User: The target is a PCI domain-containing protein from Candidatus Lokiarchaeota: MDTNDFVKDLNDAQELMRNEKYQAALVILGRLKEADKVGDFDYNLTHKLYQLISNSQSLYNQQKVLRAIKIISQEQKSISFLDLKEFVKKKEKVEIDMQILRREVEILILRSLIECKIEGNKIVF

The starting antibody Fv, numbered sequentially along its heavy (HC) and light (LC) chains, is: VH: QVQLQQSGPRLVRPSQTLSLTCAISGDSVSSSGIEWSWIRQSPSRGLEWLGRTTWYSEWYNKYAVSVESRITVNPDTSRNQFTLQLNSVTPEDTALYYCARNLDDGNSGPALAYWGQGTLVTVSS VL: QSALTQPASVSGSPGQSITISCTGTSSGGVSMNYLHWYQQHPDKAPKVLLYEVSKRPSGVSSRFSGSKSGNTASLTISGLQAEDQADYHCQSLESPKRTVFGGGTKLTVL

Structure prediction before any mutation:
């Protein structure tokens, strides 16, 4: 893979992200991550790649967590982060590390996509 | 205002493990894309970069070839710090050790803008 | 042996301009576009003087300027002052994206 192919694939992944197709973007970005391990691509391209992987994974997680929270908040006044993690794993088939899960909930609150508070180890609706 | 405060032993016996800590204030060790490095300085080798850790939804580590079989750089988000662990030290590892953070100015590469105070480590029996 | 070569020492008189060179070796694979300069006074940590060849951080005097040609970067100090007496280090990337420093240059102000 040469630099022009790498840049083209980065641009394709970004277009998928603009269309909220984060899982498809992560497929392209995963191939680029493997190519970067053995290639000698420019420092800024590697950082762009890692930035896009990070952003796509976080936004994908947020889609899953948002769906879960909308279900849970209709039935409960609060949920622990541990129980939220298990619910997302069971319902959405995605296992999100506890530290990352807390960060995703915080971002959803900052984006005003959910209306809740974090109190210690739980979320209150 | 980013500040880096180093701690750790100043005398280590040959064959032991050198362990140093860099505590961070005014920033987070898990700030996306920020590079946290260890560097050492000796009269015979001058400044020598040892390794770095960077957070992009997971930790990416890079180490100098000269120490790569013996070094680990460990971030610790709960204490907001990162550590250097250098195994099997010899007197050749005697140096002034620094932790550092890169410049967060777009495409500046790994320019090291913030430095700890330095820790002189002597490896001797 | 570093992939970046600097002269061991340079000297100048107050008011003069001096230039310190930093050359990537043919065996190095260094990226001169990411070349940075550090100033280090005795018993202190290095301080970023210039980054990306010629960019100056806030608070750094315009007496310090940088350039590159081919595989050589140059730091120029105009209007040399006693306070400029220090060690100067260049730094860049060595493939695959490892950080490398030059050997350092001691500047003596006469």
């Amino acid at each position: 893979m040469d630099t022009n192919d790498f840049v083209k694939d980065l641009n394709d992944a970004q277009e998928l992200m603009r269309n909220e197709k984060y899982q498809a973007a992560l497929v392209i970005l995963g191939r680029l991550k493997e190519a970067d391990k053995v290639g000698d691509f420019d420092y800024n391209l590697t950082h762009k790649l890692y930035q896009l992987i990070s952003n796509s994974q976080s936004l994908y997680n947020q889609q899953k967590v948002l769906r879960a929270i909308k279900i849970i908040s209709q039935e409960q006044k609060s949920i622990s982060f541990l129980d939220l993690k298990e619910f997302v794993k069971k319902k959405e088939k995605v296992e999100i590390d506890m530290q990352i899960l807390r960060r995703e909930v915080e971002i959803l609150i900052l984006r005003s996509l959910i209306e809740c508070k974090i109190e210690g180890n739980k979320i209150v609706f | 205002q980013v500040q880096l405060q180093q701690s750790g032993p100043r005398l280590v016996r040959p064959s032991q493990t050198l362990s140093l800590t860099c505590a961070i204030s005014g920033d987070s060790v898990s700030s996306s894309g920020i590079e946290w490095s260890w560097i050492r300085q000796s009269p015979s080798r001058g400044l020598e970069w040892l390794g770095r850790t960077t957070w992009y939804s997971e930790w990416y580590n890079k180490y100098a070839v000269s120490v790569e079989s013996r070094i680990t750089v460990n971030p610790d988000t709960s204490r907001n710090q990162f550590t250097l662990q250098l195994n099997s030290v010899t007197p050749e590892d005697t140096a002034l050790y620094y932790c550092a953070r890169n410049l967060d100015d777009g495409n500046s590469g790994p320019a090291l803008a913030y430095w700890g105070q330095g820790t002189l480590v002597t490896v001797s029996s | 042996q570093s992939a970046l070569t600097q002269p061991a020492s340079v000297s100048g008189s107050p008011g003069q301009s001096i230039t310190i060179s930093c050359t990537g070796t043919s065996s190095g694979g260094v990226s001169m576009n990411y070349l940075h300069w550090y100033q280090q006074h005795p018993d202190k940590a290095p301080k970023v003087l210039l980054y990306e060849v010629s960019k100056r951080p806030s608070g750094v005097s315009s007496r310090f300027s940088g350039s590159k040609s081919g595989n050589t970067a140059s730091l120029t100090i105009s209007g040399l002052q006693a306070e400029d007496q220090a060690d100067y280090h260049c730094q860049s990337l060595e493939s695959p994206k490892r950080t490398v420093f030059g050997g350092g240059t001691k500047l003596t102000v006469l």

Expert: All structures and binding changes here are computed predictions, not laboratory measurements.

User: What happens with leucine in place of HC Glu58 and glutamine in place of LC Ser95?

Expert: The glutamate forms a salt bridge with target Lys33, and the serine hydrogen-bonds to target Asp40. Computed binding goes down sharply, and the starting Fv remains the working design. No reliable binding arrangement emerges, possibly because leucine cannot pair with the lysine's charge, though either substitution could be responsible.

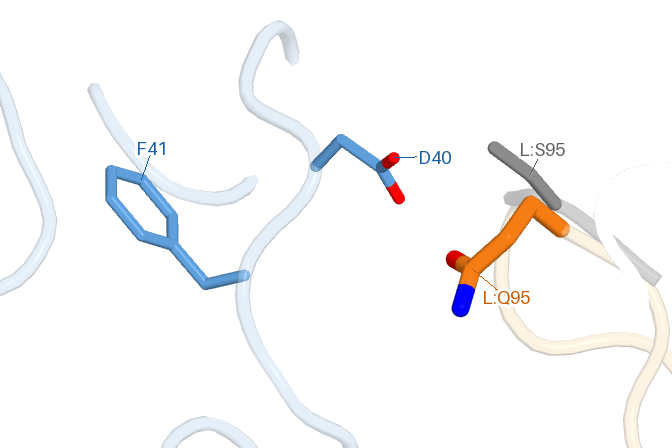
Glutamine (orange) in place of LC Ser95 (gray), with target Asp40 and Phe41 in blue. Only one of the repeated predictions is pictured each time, with dashes for its possible hydrogen bonds; some don't hold up in repeat predictions, and the text doesn't count them.

User: And leucine in place of HC Gly33, with valine in place of LC Lys97?

Expert: The glycine grazes target His47. The lysine forms a salt bridge with target Asp36, hydrogen-bonds to Thr46 and the Phe41 backbone, and rests against Tyr43 and Thr46. This pair is predicted to impair binding severely. The antibody's placement becomes uncertain, perhaps because valine has neither lysine's reach nor its charge.

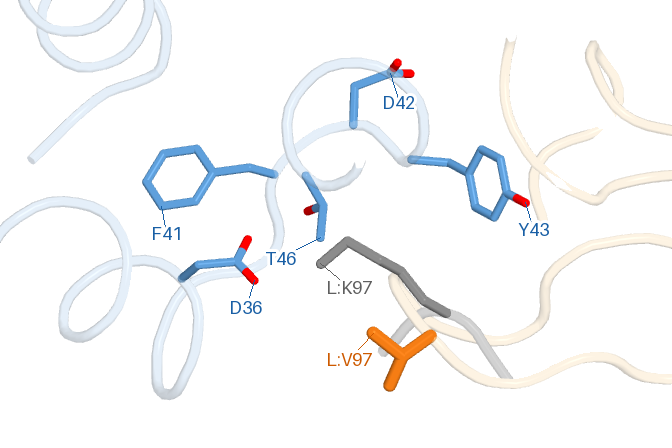
Valine in place of LC Lys97, overlaid on the earlier pose near target Asp36 and Thr46.

User: How about asparagine in place of HC Ser32, and tyrosine in place of both HC Asn107 and LC Lys97?

Expert: The two HC residues only brush target Ser54 and Asn44, respectively, while the lysine holds its network around target Asp36. Computed binding falls steeply, with no dependable complex. A bulky, neutral ring probably suits the lysine's site poorly.

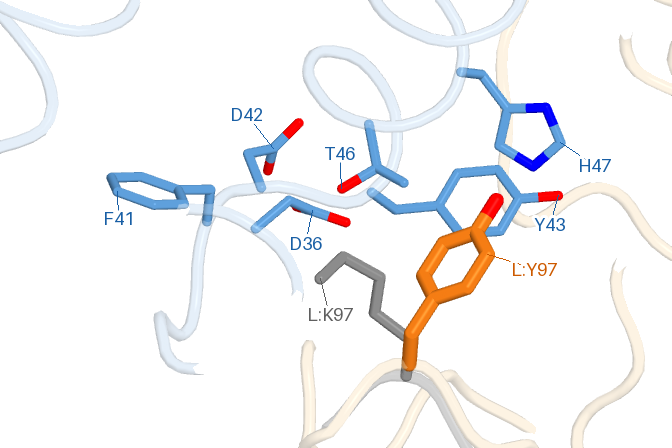
Tyrosine in place of LC Lys97, overlaid on the earlier pose near target Asp36 and Tyr43.

User: What about leucine in place of HC Thr54 and asparagine in place of LC Pro96?

Expert: The threonine has no consistent target contact, and the proline skims target Asp40. Computed binding goes up, making this the working design. Leucine lies against target His47 and Tyr50, and the asparagine's backbone hydrogen-bonds to Asp40, although LC Ser95 loses its bond there. Both nonpolar contact with the rings and a backbone NH, which proline lacks, could help.

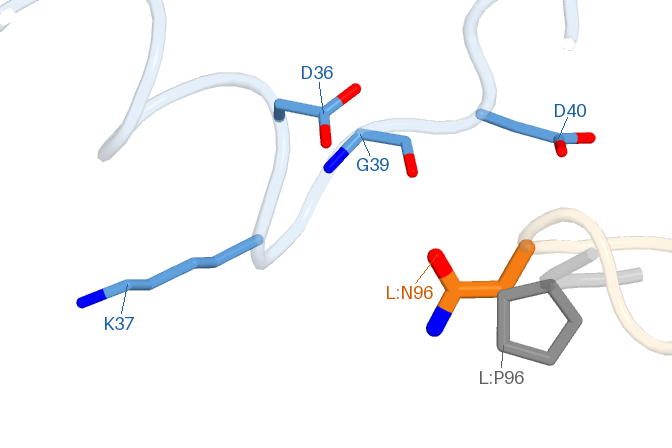
Asparagine in place of LC Pro96, with target Lys37 and Asp40.

User: What does glutamine in place of HC Gly33 do alongside tyrosine in place of LC Lys97?

Expert: The glycine sits at the edge of target His47, and the lysine bonds to target Asp36, Phe41 and Thr46. The variant is predicted to impair binding greatly and cannot be placed reliably. Losing those bonds is a plausible cause, though glutamine might also crowd the glycine's position.

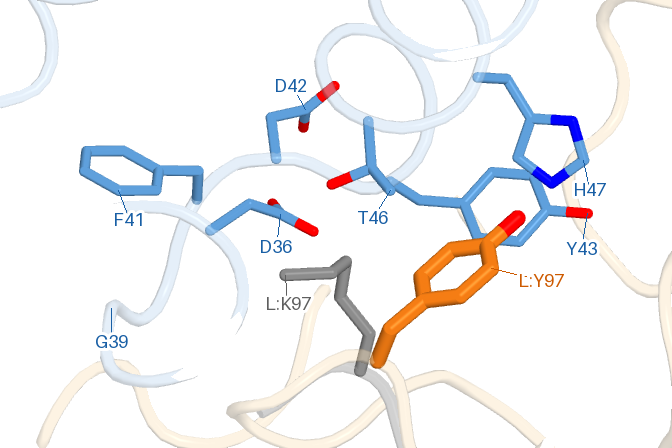
Tyrosine in place of LC Lys97, superimposed on the earlier pose beside target Asp36, Phe41 and Thr46.

User: And aspartate in place of HC Glu35, with valine in place of HC Tyr60?

Expert: The glutamate hydrogen-bonds to target Tyr43 and His47, while the tyrosine leans on target Lys33 and Tyr50. Computed binding goes far down. There is no trustworthy structure to inspect, but both replacements are shorter and may fail to reach those partners.

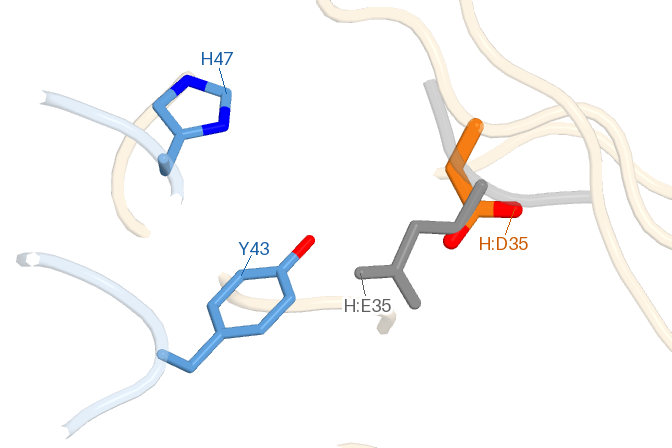
Aspartate in place of HC Glu35, with target Tyr43 and His47.

User: How about isoleucine in place of HC Tyr60, serine in place of HC Asn107 and tyrosine in place of LC Ser95?

Expert: HC Tyr60 spans target Lys33 and Tyr50; the other two lightly touch target Asn44 and Asp40, respectively. Together the substitutions are predicted to impair binding heavily. The new tyrosine meets target Asp40 and the serine stays marginal, but isoleucine keeps only target Tyr50, and HC Leu54 loses both its contacts. The original ring may therefore support neighbouring packing too.

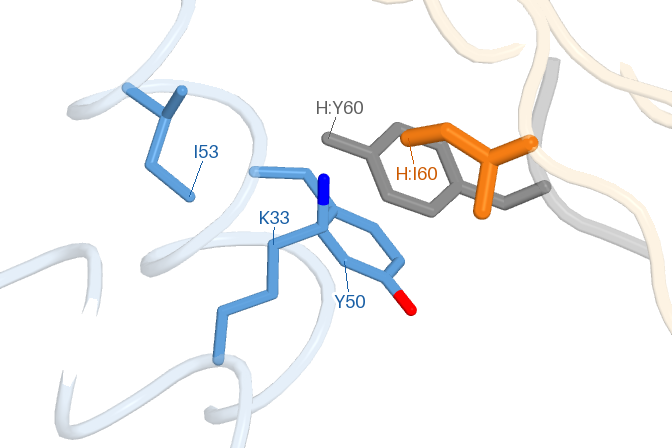
Isoleucine in place of HC Tyr60, with target Lys33 and Tyr50.

User: What follows from threonine in place of HC Ser30, glutamate in place of HC Ser32 and glycine in place of HC Pro110?

Expert: Neither serine contacts the target steadily, and the proline rests on target Tyr43. This variant is predicted to improve binding and becomes the working design. Glutamate hydrogen-bonds to target Ser54, the glycine backbone to target Tyr43, and HC Ser57 to target Arg103, while threonine finds no regular partner. Glutamate's reach and glycine's flexibility may allow the added bonds.

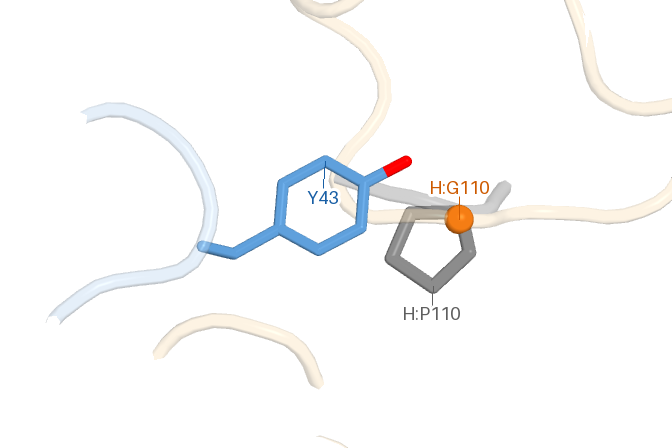
Glycine in place of HC Pro110, with target Tyr43.

User: What about asparagine in place of both HC Tyr56 and LC Tyr34, plus isoleucine in place of HC Gly109?

Expert: HC Tyr56 hydrogen-bonds to target His47 and nestles against it, Tyr50 and Gln51. LC Tyr34 bonds to target Asp42 and Asn44 and lies against Tyr43, which the glycine just reaches. Computed binding drops sharply, leaving no credible arrangement. Asparagine is polar but probably cannot replace either ring's broad surface.

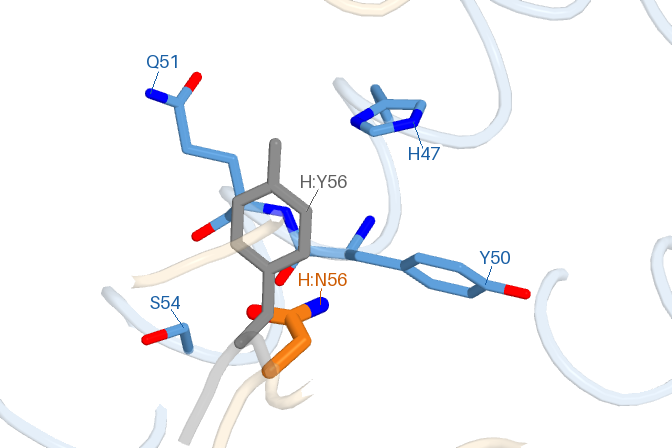
Asparagine in place of HC Tyr56, overlaid on the earlier pose near target His47, Tyr50 and Gln51.

User: And arginine in place of HC Tyr56, with methionine in place of LC Tyr34?

Expert: These tyrosines supply packing and hydrogen bonds around target His47 and Asp42, respectively. Again computed binding goes far down, and the complex is unresolved. Long, flexible side chains seem unable to stand in for a ring bearing a hydroxyl, although neither position is tested alone.

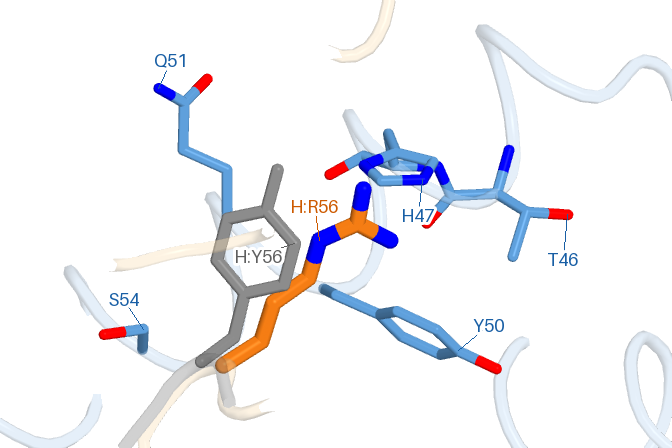
Arginine in place of HC Tyr56, superimposed on the earlier pose beside target His47 and Tyr50.

User: How does isoleucine in place of HC Glu35 fare with methionine in place of HC Tyr60?

Expert: The glutamate bonds to target Tyr43 and His47, and the tyrosine covers target Lys33 and Tyr50. The pair is predicted to impair binding severely, with no convincing placement. Isoleucine's side chain cannot hydrogen-bond and methionine lacks a flat face; either could matter.

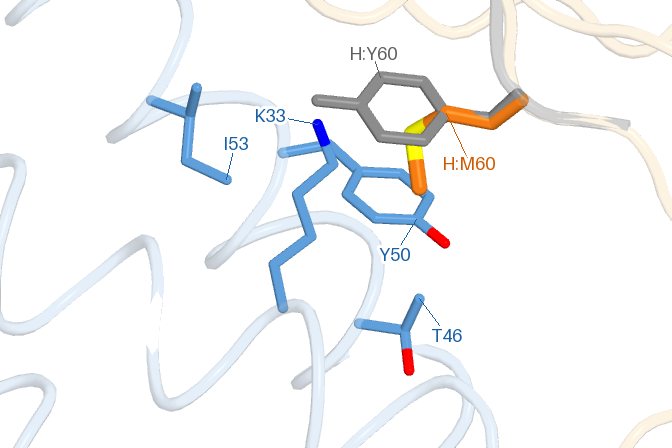
Methionine in place of HC Tyr60, with target Lys33 and Tyr50.

User: What about methionine in place of HC Leu54, glutamine in place of HC Ser57 and serine in place of LC Lys97?

Expert: The leucine contacts target His47 and Tyr50, HC Ser57 bonds to target Ser54 and Arg103, and the lysine pairs with target Asp36. Computed binding goes down. Methionine preserves leucine's contacts, while glutamine keeps the bond to target Ser54 and trades Arg103 for packing against target Gln57, Ser58 and Ile100. The new serine only skims the target, so losing the lysine's bonds likely outweighs the extra packing.

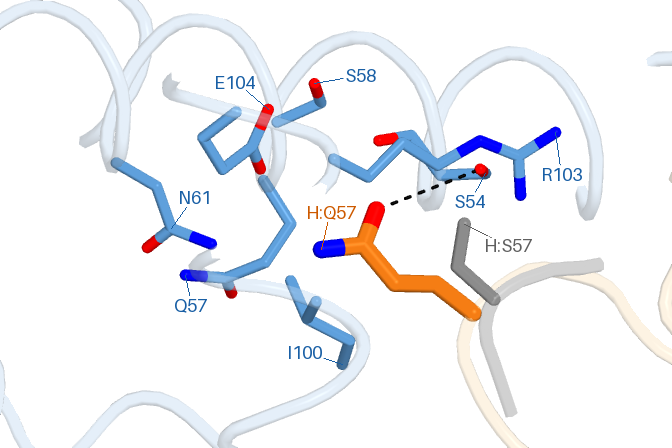
Glutamine in place of HC Ser57, with target Ser54, Gln57, Ser58 and Ile100.

User: And glycine in place of HC Ser57, with leucine in place of LC Asn96?

Expert: The serine bonds to target Ser54 and Arg103. The asparagine bonds to the backbone of target Lys37 and, through its own backbone, to Asp40. Computed binding goes up, and both substitutions enter the working design. Leucine retains the Asp40 bond and settles against target Val38 and Gly39, whereas glycine makes little contact. The nonpolar packing may be worth more than the lost hydrogen bonds, which compete with water.

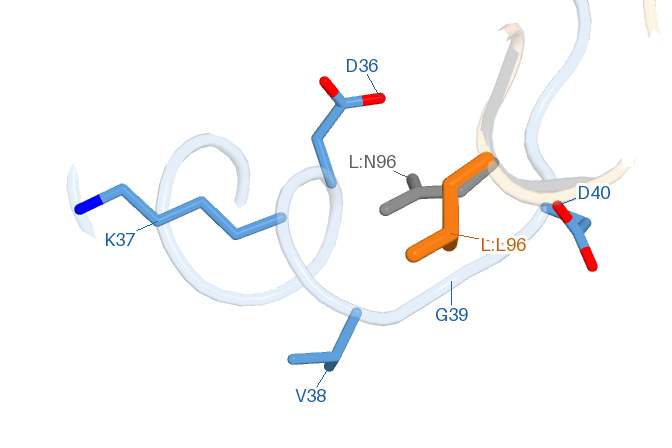
Leucine in place of LC Asn96, with target Val38, Gly39 and Asp40.

User: What happens with tryptophan in place of HC Tyr60, phenylalanine in place of HC Gly106 and methionine in place of LC Lys97?

Expert: The tyrosine lies against target Lys33 and Tyr50, the glycine brushes target Tyr43, Asn44 and His47, and the lysine bonds to target Asp36, Phe41 and Thr46. This variant is predicted to impair binding greatly, and its geometry is uncertain. Methionine's lack of charge is one possible reason, and crowding by the added bulk is another.

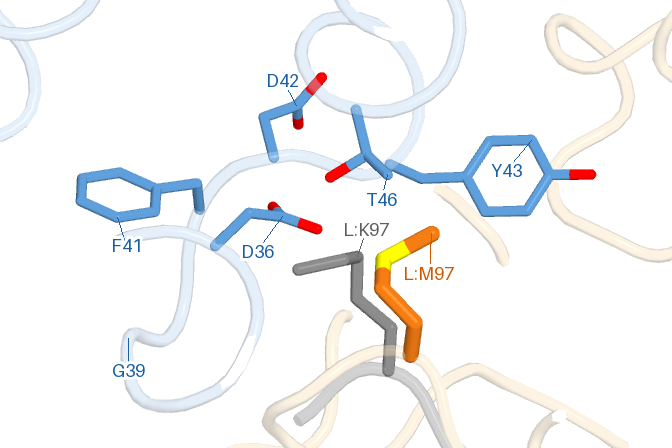
Methionine in place of LC Lys97, overlaid on the earlier pose near target Asp36 and Thr46.

User: Which design is best overall?

Expert: The working design carrying HC Thr30, Glu32, Leu54, Gly57 and Gly110, plus LC Leu96, has computed binding far above the start: VH: QVQLQQSGPRLVRPSQTLSLTCAISGDSVTSEGIEWSWIRQSPSRGLEWLGRTLWYGEWYNKYAVSVESRITVNPDTSRNQFTLQLNSVTPEDTALYYCARNLDDGNSGGALAYWGQGTLVTVSS VL: QSALTQPASVSGSPGQSITISCTGTSSGGVSMNYLHWYQQHPDKAPKVLLYEVSKRPSGVSSRFSGSKSGNTASLTISGLQAEDQADYHCQSLESLKRTVFGGGTKLTVL

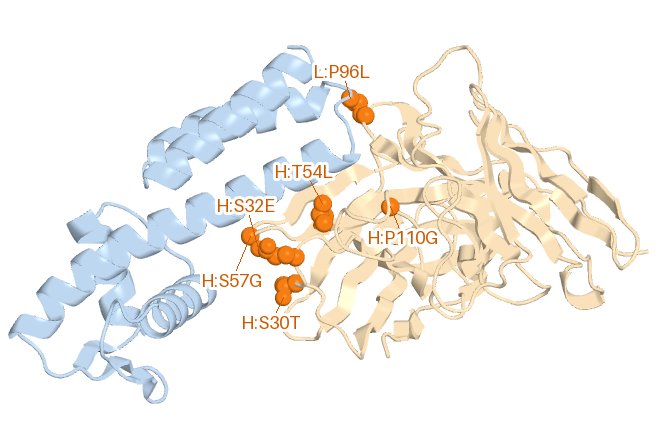
The final complex, with the target pale blue, the binder pale orange and side chains that differ from the start as orange spheres.

User: What does this target want from a binder?

Expert: The predictions favor packing and hydrogen bonds around target Tyr43, His47 and Tyr50. That means tyrosines at HC 56, HC 60 and LC 34, a far-reaching acceptor in HC Glu35, and leucines at HC 54 and LC 93. Complementary charges flank this patch, with LC Lys97 facing target Asp36 and HC Glu58 facing target Lys33.

They also favor combinations that put a leucine at LC 96 against target Val38, a glutamate at HC 32 within reach of target Ser54, and glycines at HC 57 and HC 110. Because substitutions come in groups, each one's share remains an inference. The predictions argue against removing either salt bridge, shortening HC Glu35 or making it nonpolar, and replacing the interface tyrosines.